# A nanobody against a Rothia kristinae helix-turn-helix regulator

A phenylalanine in one helix was the landmark of this site on the helix-turn-helix transcriptional regulator from Rothia kristinae. Around it lay small and aliphatic side chains, several charged residues and a loop aspartate.

Target sequence: MRTRAEVAKNVRAALGAARVSQAGAAKALGMSPGTFNRRVNGKTAFDVEELERLATFLDVPYSQLVEVTPR

Starting nanobody (VHH): QVQLQESGGGLVQAGGSLRLSCAASERDSSIYAMGWFRQGPGKEREFAAAINLYIGRTYYADSVKGRFTISRDNDKNTVYLQMNSLKPDDTAVYYCAAATVLPFVTPDSEEGVAYWGQGTQVTVSS

Predicted structure:
Amino acid sequence: MRTRAEVAKNVRAALGAARVSQAGAAKALGMSPGTFNRRVNGKTAFDVEELERLATFLDVPYSQLVEVTPR
Amino acid sequence: QVQLQESGGGLVQAGGSLRLSCAASERDSSIYAMGWFRQGPGKEREFAAAINLYIGRTYYADSVKGRFTISRDNDKNTVYLQMNSLKPDDTAVYYCAAATVLPFVTPDSEEGVAYWGQGTQVTVSS
């Protein structure tokens, strides 16, 4: 499984748990809706700073966004 | 440019209550948190309370936890600080602050603050 796809899935899950729309998150991070959409759907990769800002914005650990949880 | 307008400060007896308000003149889409820092006589400015405007998470300094409650209106342009059980040590200038998202900079840090209010004086008499 690609790291990009895993990260995109983790970000979508964190947004859902926080009840934050993708549009709201894009706005808070100063990203265009199209760029954010490509990130969260795994079409392009989030960079490290974007993930750090997402972690801060959502008040979740950075590791939650970037790691695959063992079974 | 966002301007922050505080109101609600004043003189109150120990054990009393005050409610501070801070209204933003317009919404800056990059602002995700608002709150208050305070500076008492002869002290450095310190964090008091903040709220993440998107997720609703609140943050409090240990010194005010359980006595102060931060909240926001539905439009996310105004935040309120309900201050109960006030003590003389709460005497300070209270500054409204609005923050942007920076990596690893939590709402209790001045580092992320993009806009400051002018401050409102709260004086708690014995």
């Amino acid at each position: 499984m690609r790291t990009r796809a895993e990260v995109a899935k983790n970000v979508r899950a964190a947004l859902g748990a926080a009840r934050v729309s993708q549009a709201g998150a894009a706005k808070a991070l100063g990203m265009s809706p199209g760029t954010f959409n490509r990130r969260v759907n795994g079409k392009t990769a989030f960079d490290v700073e974007e993930l750090e800002r997402l972690a801060t914005f959502l008040d979740v650990p950075y590791s939650q966004l970037v790691e695959v949880t063992p079974r | 440019q966002v301007q922050l307008q505080e109101s609600g400060g004043g003189l109150v007896q120990a054990g009393g209550s005050l409610r501070l308000s801070c209204a933003a003149s317009e919404r800056d889409s990059s602002i995700y948190a608002m709150g208050w820092f305070r500076q008492g006589p002869g002290k450095e400015r310190e964090f008091a309370a903040a709220i993440n405007l998107y997720i609703g998470r609140t943050y409090y300094a240990d010194s005010v936890k359980g006595r102060f409650t931060i909240s926001r209106d539905n439009d996310k342009n105004t935040v309120y600080l309900q201050m109960n059980s006030l003590k003389p040590d709460d005497t300070a200038v209270y500054y409204c602050a609005a923050a942007t998202v920076l990596p690893f900079v939590t709402p209790d840090s001045e580092e992320g603050v993009a806009y400051w209010g002018q401050g409102t004086q709260v004086t708690v008499s014995s």

All structures and binding outcomes here were estimated by computation, and none was measured. Numbering runs sequentially along each chain, without an antibody scheme.

In the starting model, the target's F57 was approached by all three binder loops: Y32 in CDR1, N52 and Y54 in CDR2, and V101 in CDR3. CDR2 also reached the target's L58 and D59, while CDR3 lay along its E49, E52, R53 and T56. Each round was built on and compared with the current lead, initially this design.

## Round 1: L102W

With L102W in CDR3, the modelled interface deteriorated sharply. The leucine had only grazed the target's R53 and T56, and the variant could not be placed reliably. A bulky indole may have been hard to accommodate in this loop.

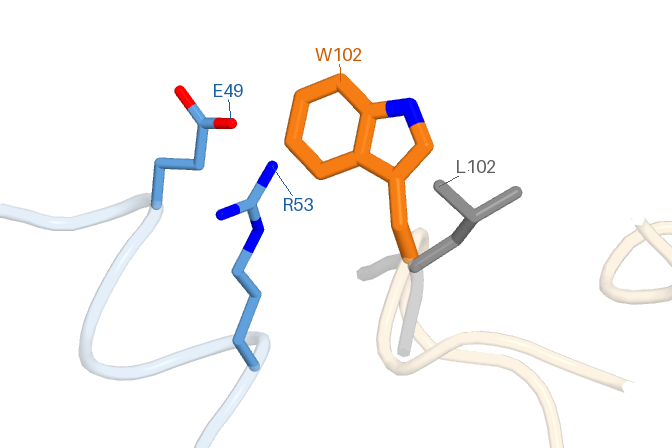
L102W near target E49 and R53, with the old side chain gray, the new one orange and target residues blue. Dashes in these pictures mark polar contacts in a single prediction; only those that persist from model to model count as bonds in the text.

## Round 2: S30E + Y54L

S30E + Y54L came out far behind in the prediction. In CDR1, S30 had lightly touched the target's K27 and A28, while Y54 in CDR2 had rested on its G24, A28 and F57. No dependable binding geometry emerged. Leucine may have covered that patch less well than a flat ring, but neither substitution was tested alone.

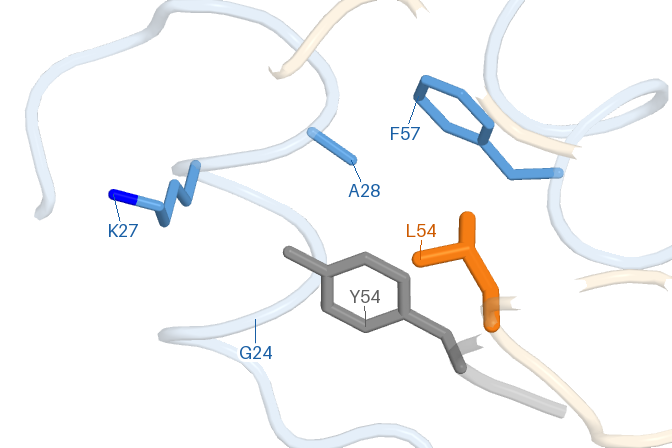
Y54L with target G24, K27, A28 and F57.

## Round 3: P103T

P103T was predicted to be strongly deleterious. This CDR3 proline had lain against the target's E49, E52 and R53, and the variant's placement was uncertain. Proline restricts the backbone, so threonine may have cost both loop shape and a nonpolar contact surface.

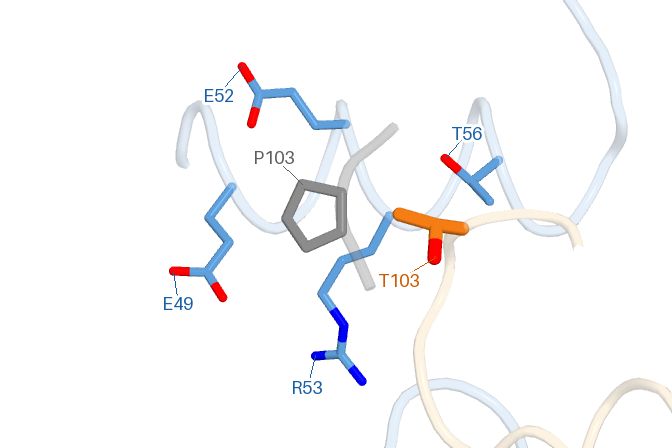
P103T laid onto the earlier design's pose, with target E49, E52, R53 and T56.

## Round 4: I55S + R57Y

The CDR2 variant I55S + R57Y was expected to be a much weaker binder. I55 had contacted the target's L58, and R57 had formed a salt bridge with its D59. The variant gave no trustworthy complex. Hydrophobic bulk and positive charge were removed together, so this round could not apportion the loss.

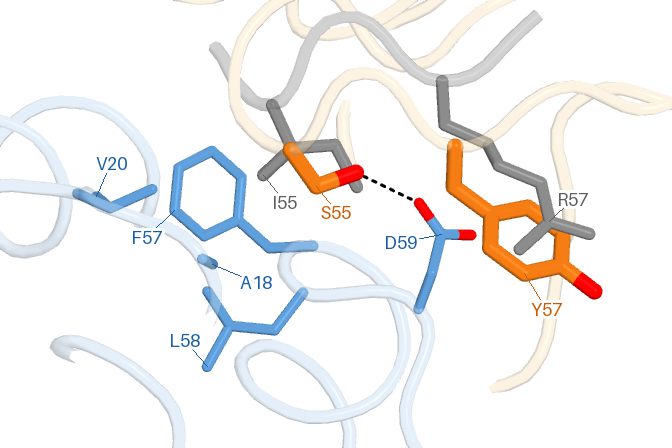
I55S + R57Y with target A18, V20, F57, L58 and D59.

## Round 5: R57Y

R57Y alone also fell far behind in the prediction. A neutral tyrosine could not replace the salt bridge to the target's D59, a likely reason why no convincing pose was found. This substitution was enough to cause a large loss, leaving the effect of I55S unknown.

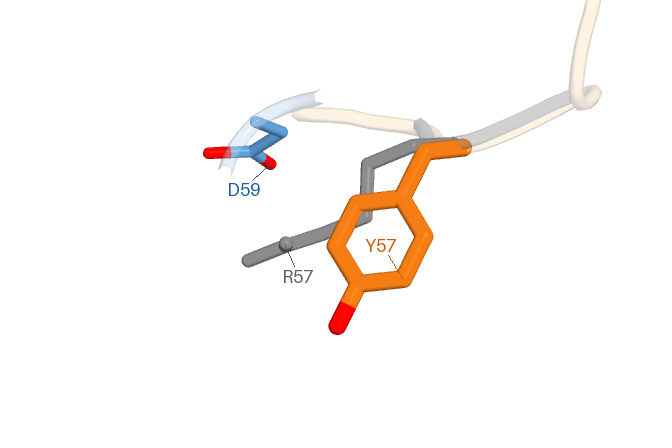
R57Y laid onto the earlier design's pose, with target D59.

## Round 6: N52D

The modelled interface deteriorated severely with N52D. In CDR2, N52 had hydrogen-bonded to the backbone of the target's F57, whereas the variant lacked a reliable pose. Aspartate has nearly the same shape but loses the amide donor and adds a negative charge, either of which could have been costly here.

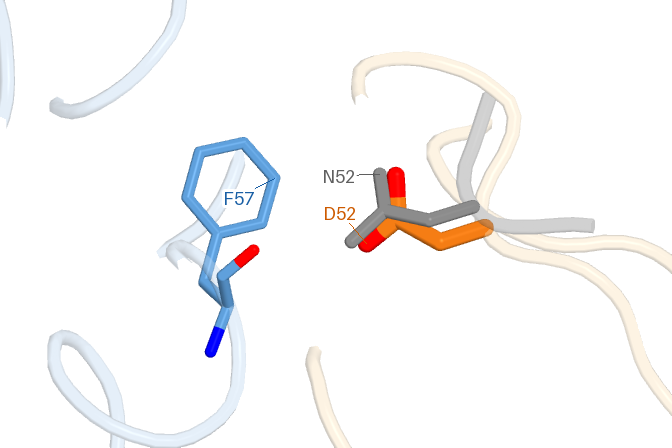
N52D with target F57.

## Round 7: L102Y

L102Y was predicted to be deleterious. The leucine's light contact with the target's R53 and T56 again gave way to an uncertain complex. The loss was smaller than with tryptophan, but both results suggested that aromatic bulk suited this position poorly.

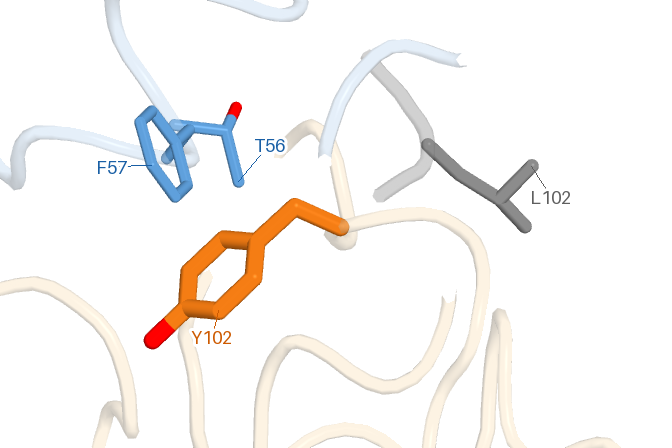
L102Y laid onto the earlier design's pose, with target T56 and F57.

## Round 8: Y32F

Y32F was expected to be a weaker binder. The CDR1 tyrosine had leaned on the target's F57, and phenylalanine kept that contact while also reaching its T56. The contacts therefore did not explain the cost of removing the hydroxyl.

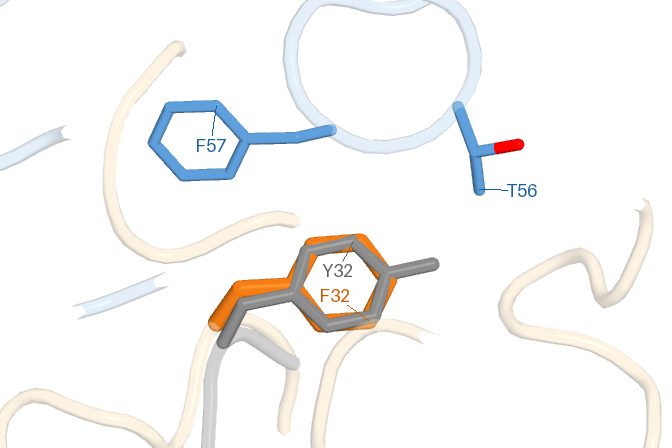
Y32F with target T56 and F57.

## Round 9: Y59H

For Y59H, the prediction was strongly deleterious. Y59 in CDR2 had both touched and hydrogen-bonded to the target's D59, and the variant could not be positioned with confidence. Histidine can form hydrogen bonds too, but it may have been too short to stand in for tyrosine.

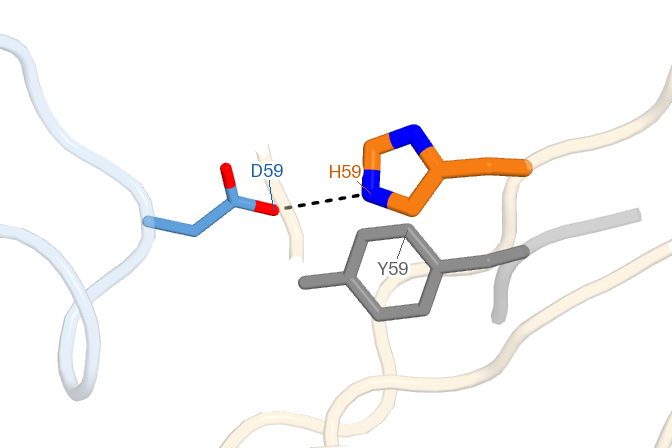
Y59H with target D59.

## Round 10: L102I

L102I improved the modelled interface and became the current lead. Leucine had brushed the target's R53 and T56, but isoleucine brushed only T56, and the binder's P103 lost contact with target E49. These contacts offered no explanation for the gain, although branching nearer the backbone might have influenced the loop's shape.

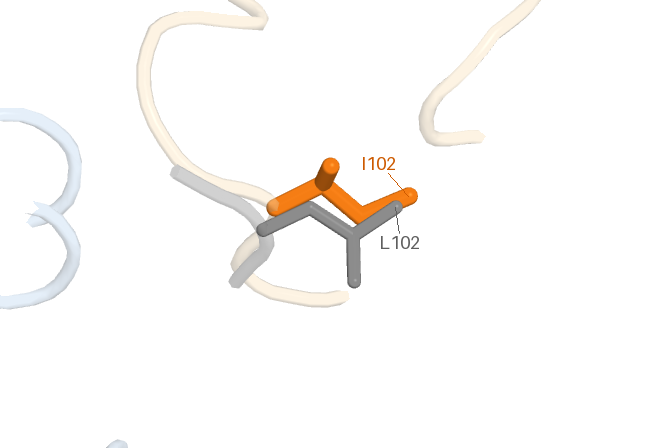
L102I, with no target residue close enough to be drawn.

## Round 11: S29P + R57K

S29P + R57K came out ahead in the prediction, and both substitutions were carried forward. Proline in CDR1 kept the serine's contact with the target's K27. Lysine kept the packing and salt bridge with target D59, though it lost a hydrogen bond that arginine had made to that residue's backbone in the preceding lead. Elsewhere, the binder's V101 picked up contact with target L29, while its Y59 stopped packing against target D59.

Proline may have stiffened CDR1, and lysine preserved the charge that tyrosine had lacked, but neither could be credited separately.

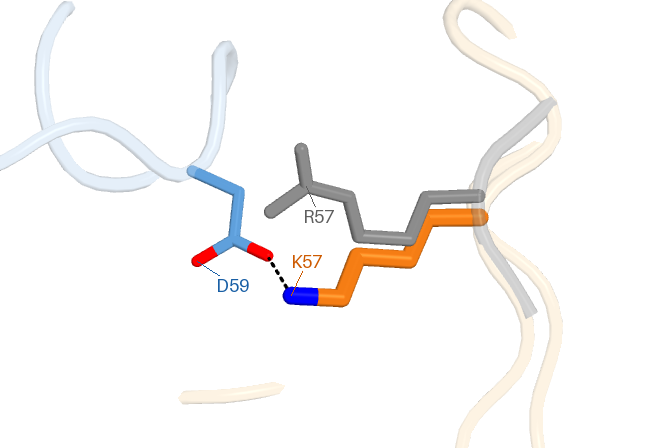
R57K with target D59.

## Round 12: N52M + V105N

N52M + V105N was predicted to be highly deleterious. Methionine could not reproduce the asparagine's side-chain hydrogen bond to the backbone of target F57, and V105 in CDR3 had only skimmed target T56. No credible pose resulted. The loss was consistent with a need for the amide, as N52D had suggested, though V105N could have contributed.

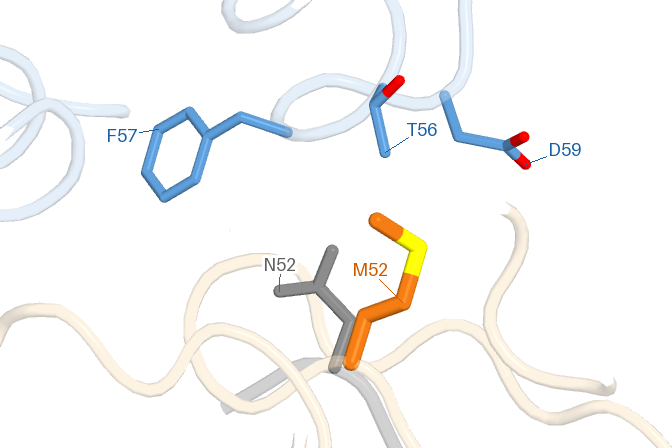
N52M with target T56, F57 and D59.

## Round 13: I102L

The reversion I102L was predicted to be neutral, and the current lead kept isoleucine. Leucine restored a faint contact with the target's R53 alongside the one with T56. Isoleucine's earlier advantage thus did not reappear in this background, where either aliphatic residue seemed acceptable.

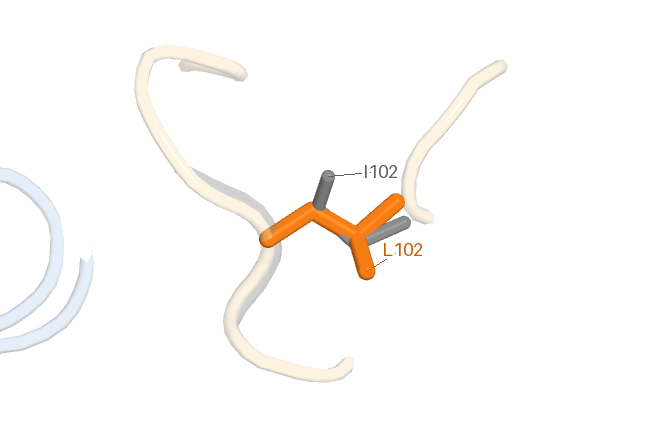
I102L, with no target residue near enough to be shown.

## Round 14: F104G

F104G was expected to be a stronger binder and became the current lead. The CDR3 phenylalanine's contact with the target's E52 disappeared, but the backbone hydrogen bond to its T56 remained. The useful interaction apparently came from the main chain, and a large hydrophobic ring may have been a poor neighbor for glutamate.

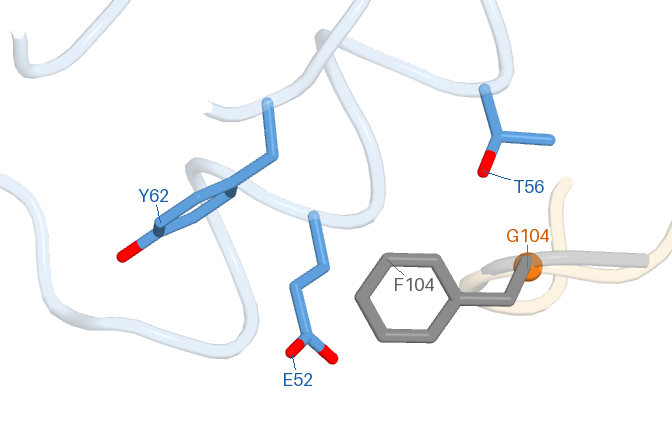
F104G with target E52, T56 and Y62.

## Round 15: V101P

With V101P, the modelled interface deteriorated greatly. Valine had nestled among the target's L29, R53, T56 and F57. Proline added a backbone hydrogen bond to R53 but lost L29. In CDR2, Y54 also lost target G24 and I55 lost target L58. The constrained ring may have shifted the binder's seating, at a cost the hydrogen bond did not repay.

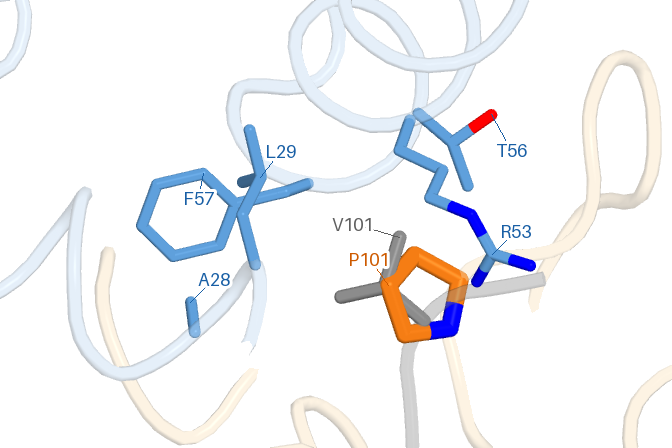
V101P with target A28, L29, R53, T56 and F57.

## Round 16: G104T

G104T finished about level in the prediction, so glycine stayed. Threonine preserved the backbone hydrogen bond to the target's T56, although the binder's P103 lost contact with target E52. This suggested that glycine's flexibility was not essential and that a small side chain could also serve.

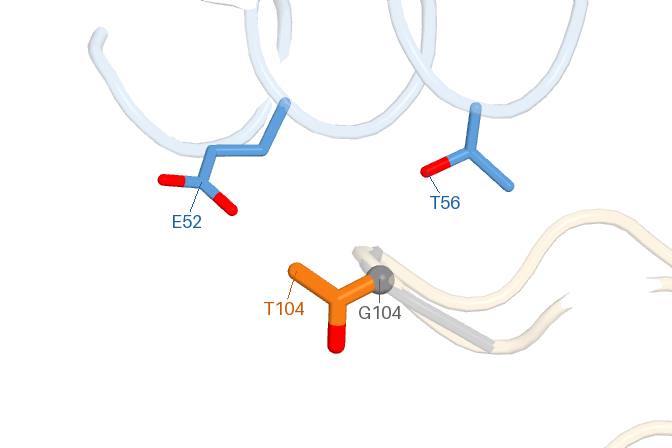
G104T with target E52 and T56.

## Round 17: V101P + I102L

V101P + I102L came out behind in the prediction and was not retained. Proline again hydrogen-bonded through its backbone to target R53, but kept only T56 and F57 of the valine's packing partners. Where isoleucine had grazed target T56, leucine made a backbone hydrogen bond to it, and the binder's Y32 also reached that residue. However, the binder's G104 lost its own bond to T56, and I55 lost target L58. The setback was milder than with V101P alone, so leucine may have partly compensated.

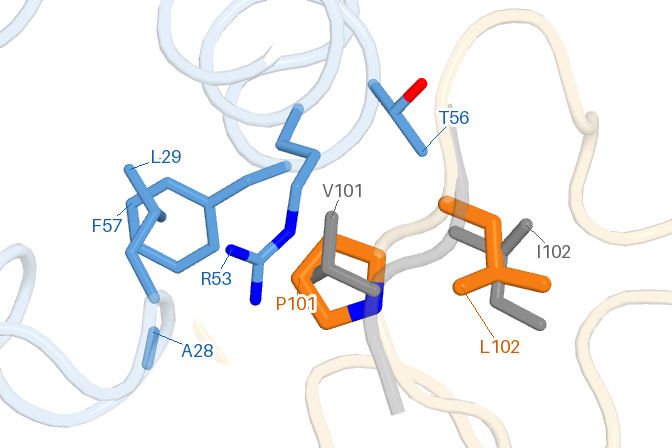
V101P + I102L with target A28, L29, R53, T56 and F57.

## What this target wants from a binder

The best design was the lead from round 14, carrying S29P + R57K + L102I + F104G. It had a confidently modelled interface and was expected to be a much stronger binder than the start.

Final sequence: QVQLQESGGGLVQAGGSLRLSCAASERDPSIYAMGWFRQGPGKEREFAAAINLYIGKTYYADSVKGRFTISRDNDKNTVYLQMNSLKPDDTAVYYCAAATVIPGVTPDSEEGVAYWGQGTQVTVSS

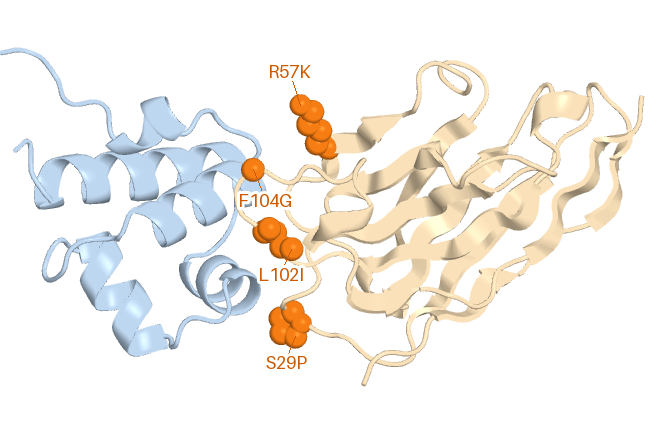
The final complex, with the target pale blue, the binder pale orange and the side chains that differ from the start as orange spheres.

Around the target's F57, the predictions favored the binder's Y32 with its hydroxyl, an amide at N52 to bond with the target backbone, and V101 reaching toward target L29. At the target's D59, they favored a positive side chain at binder position 57 and a hydrogen-bonding tyrosine at 59. The binder's P29, Y54 and I55 supplied further packing, though their separate contributions were never isolated.

Along the helix bearing the target's E52, R53 and T56, the predictions favored an aliphatic residue at binder position 102, proline at 103, and glycine or threonine at 104 with its backbone bonded to T56. They argued against aromatics at 102, phenylalanine at 104, proline at 101, aspartate at 52, and giving up the charge at 57.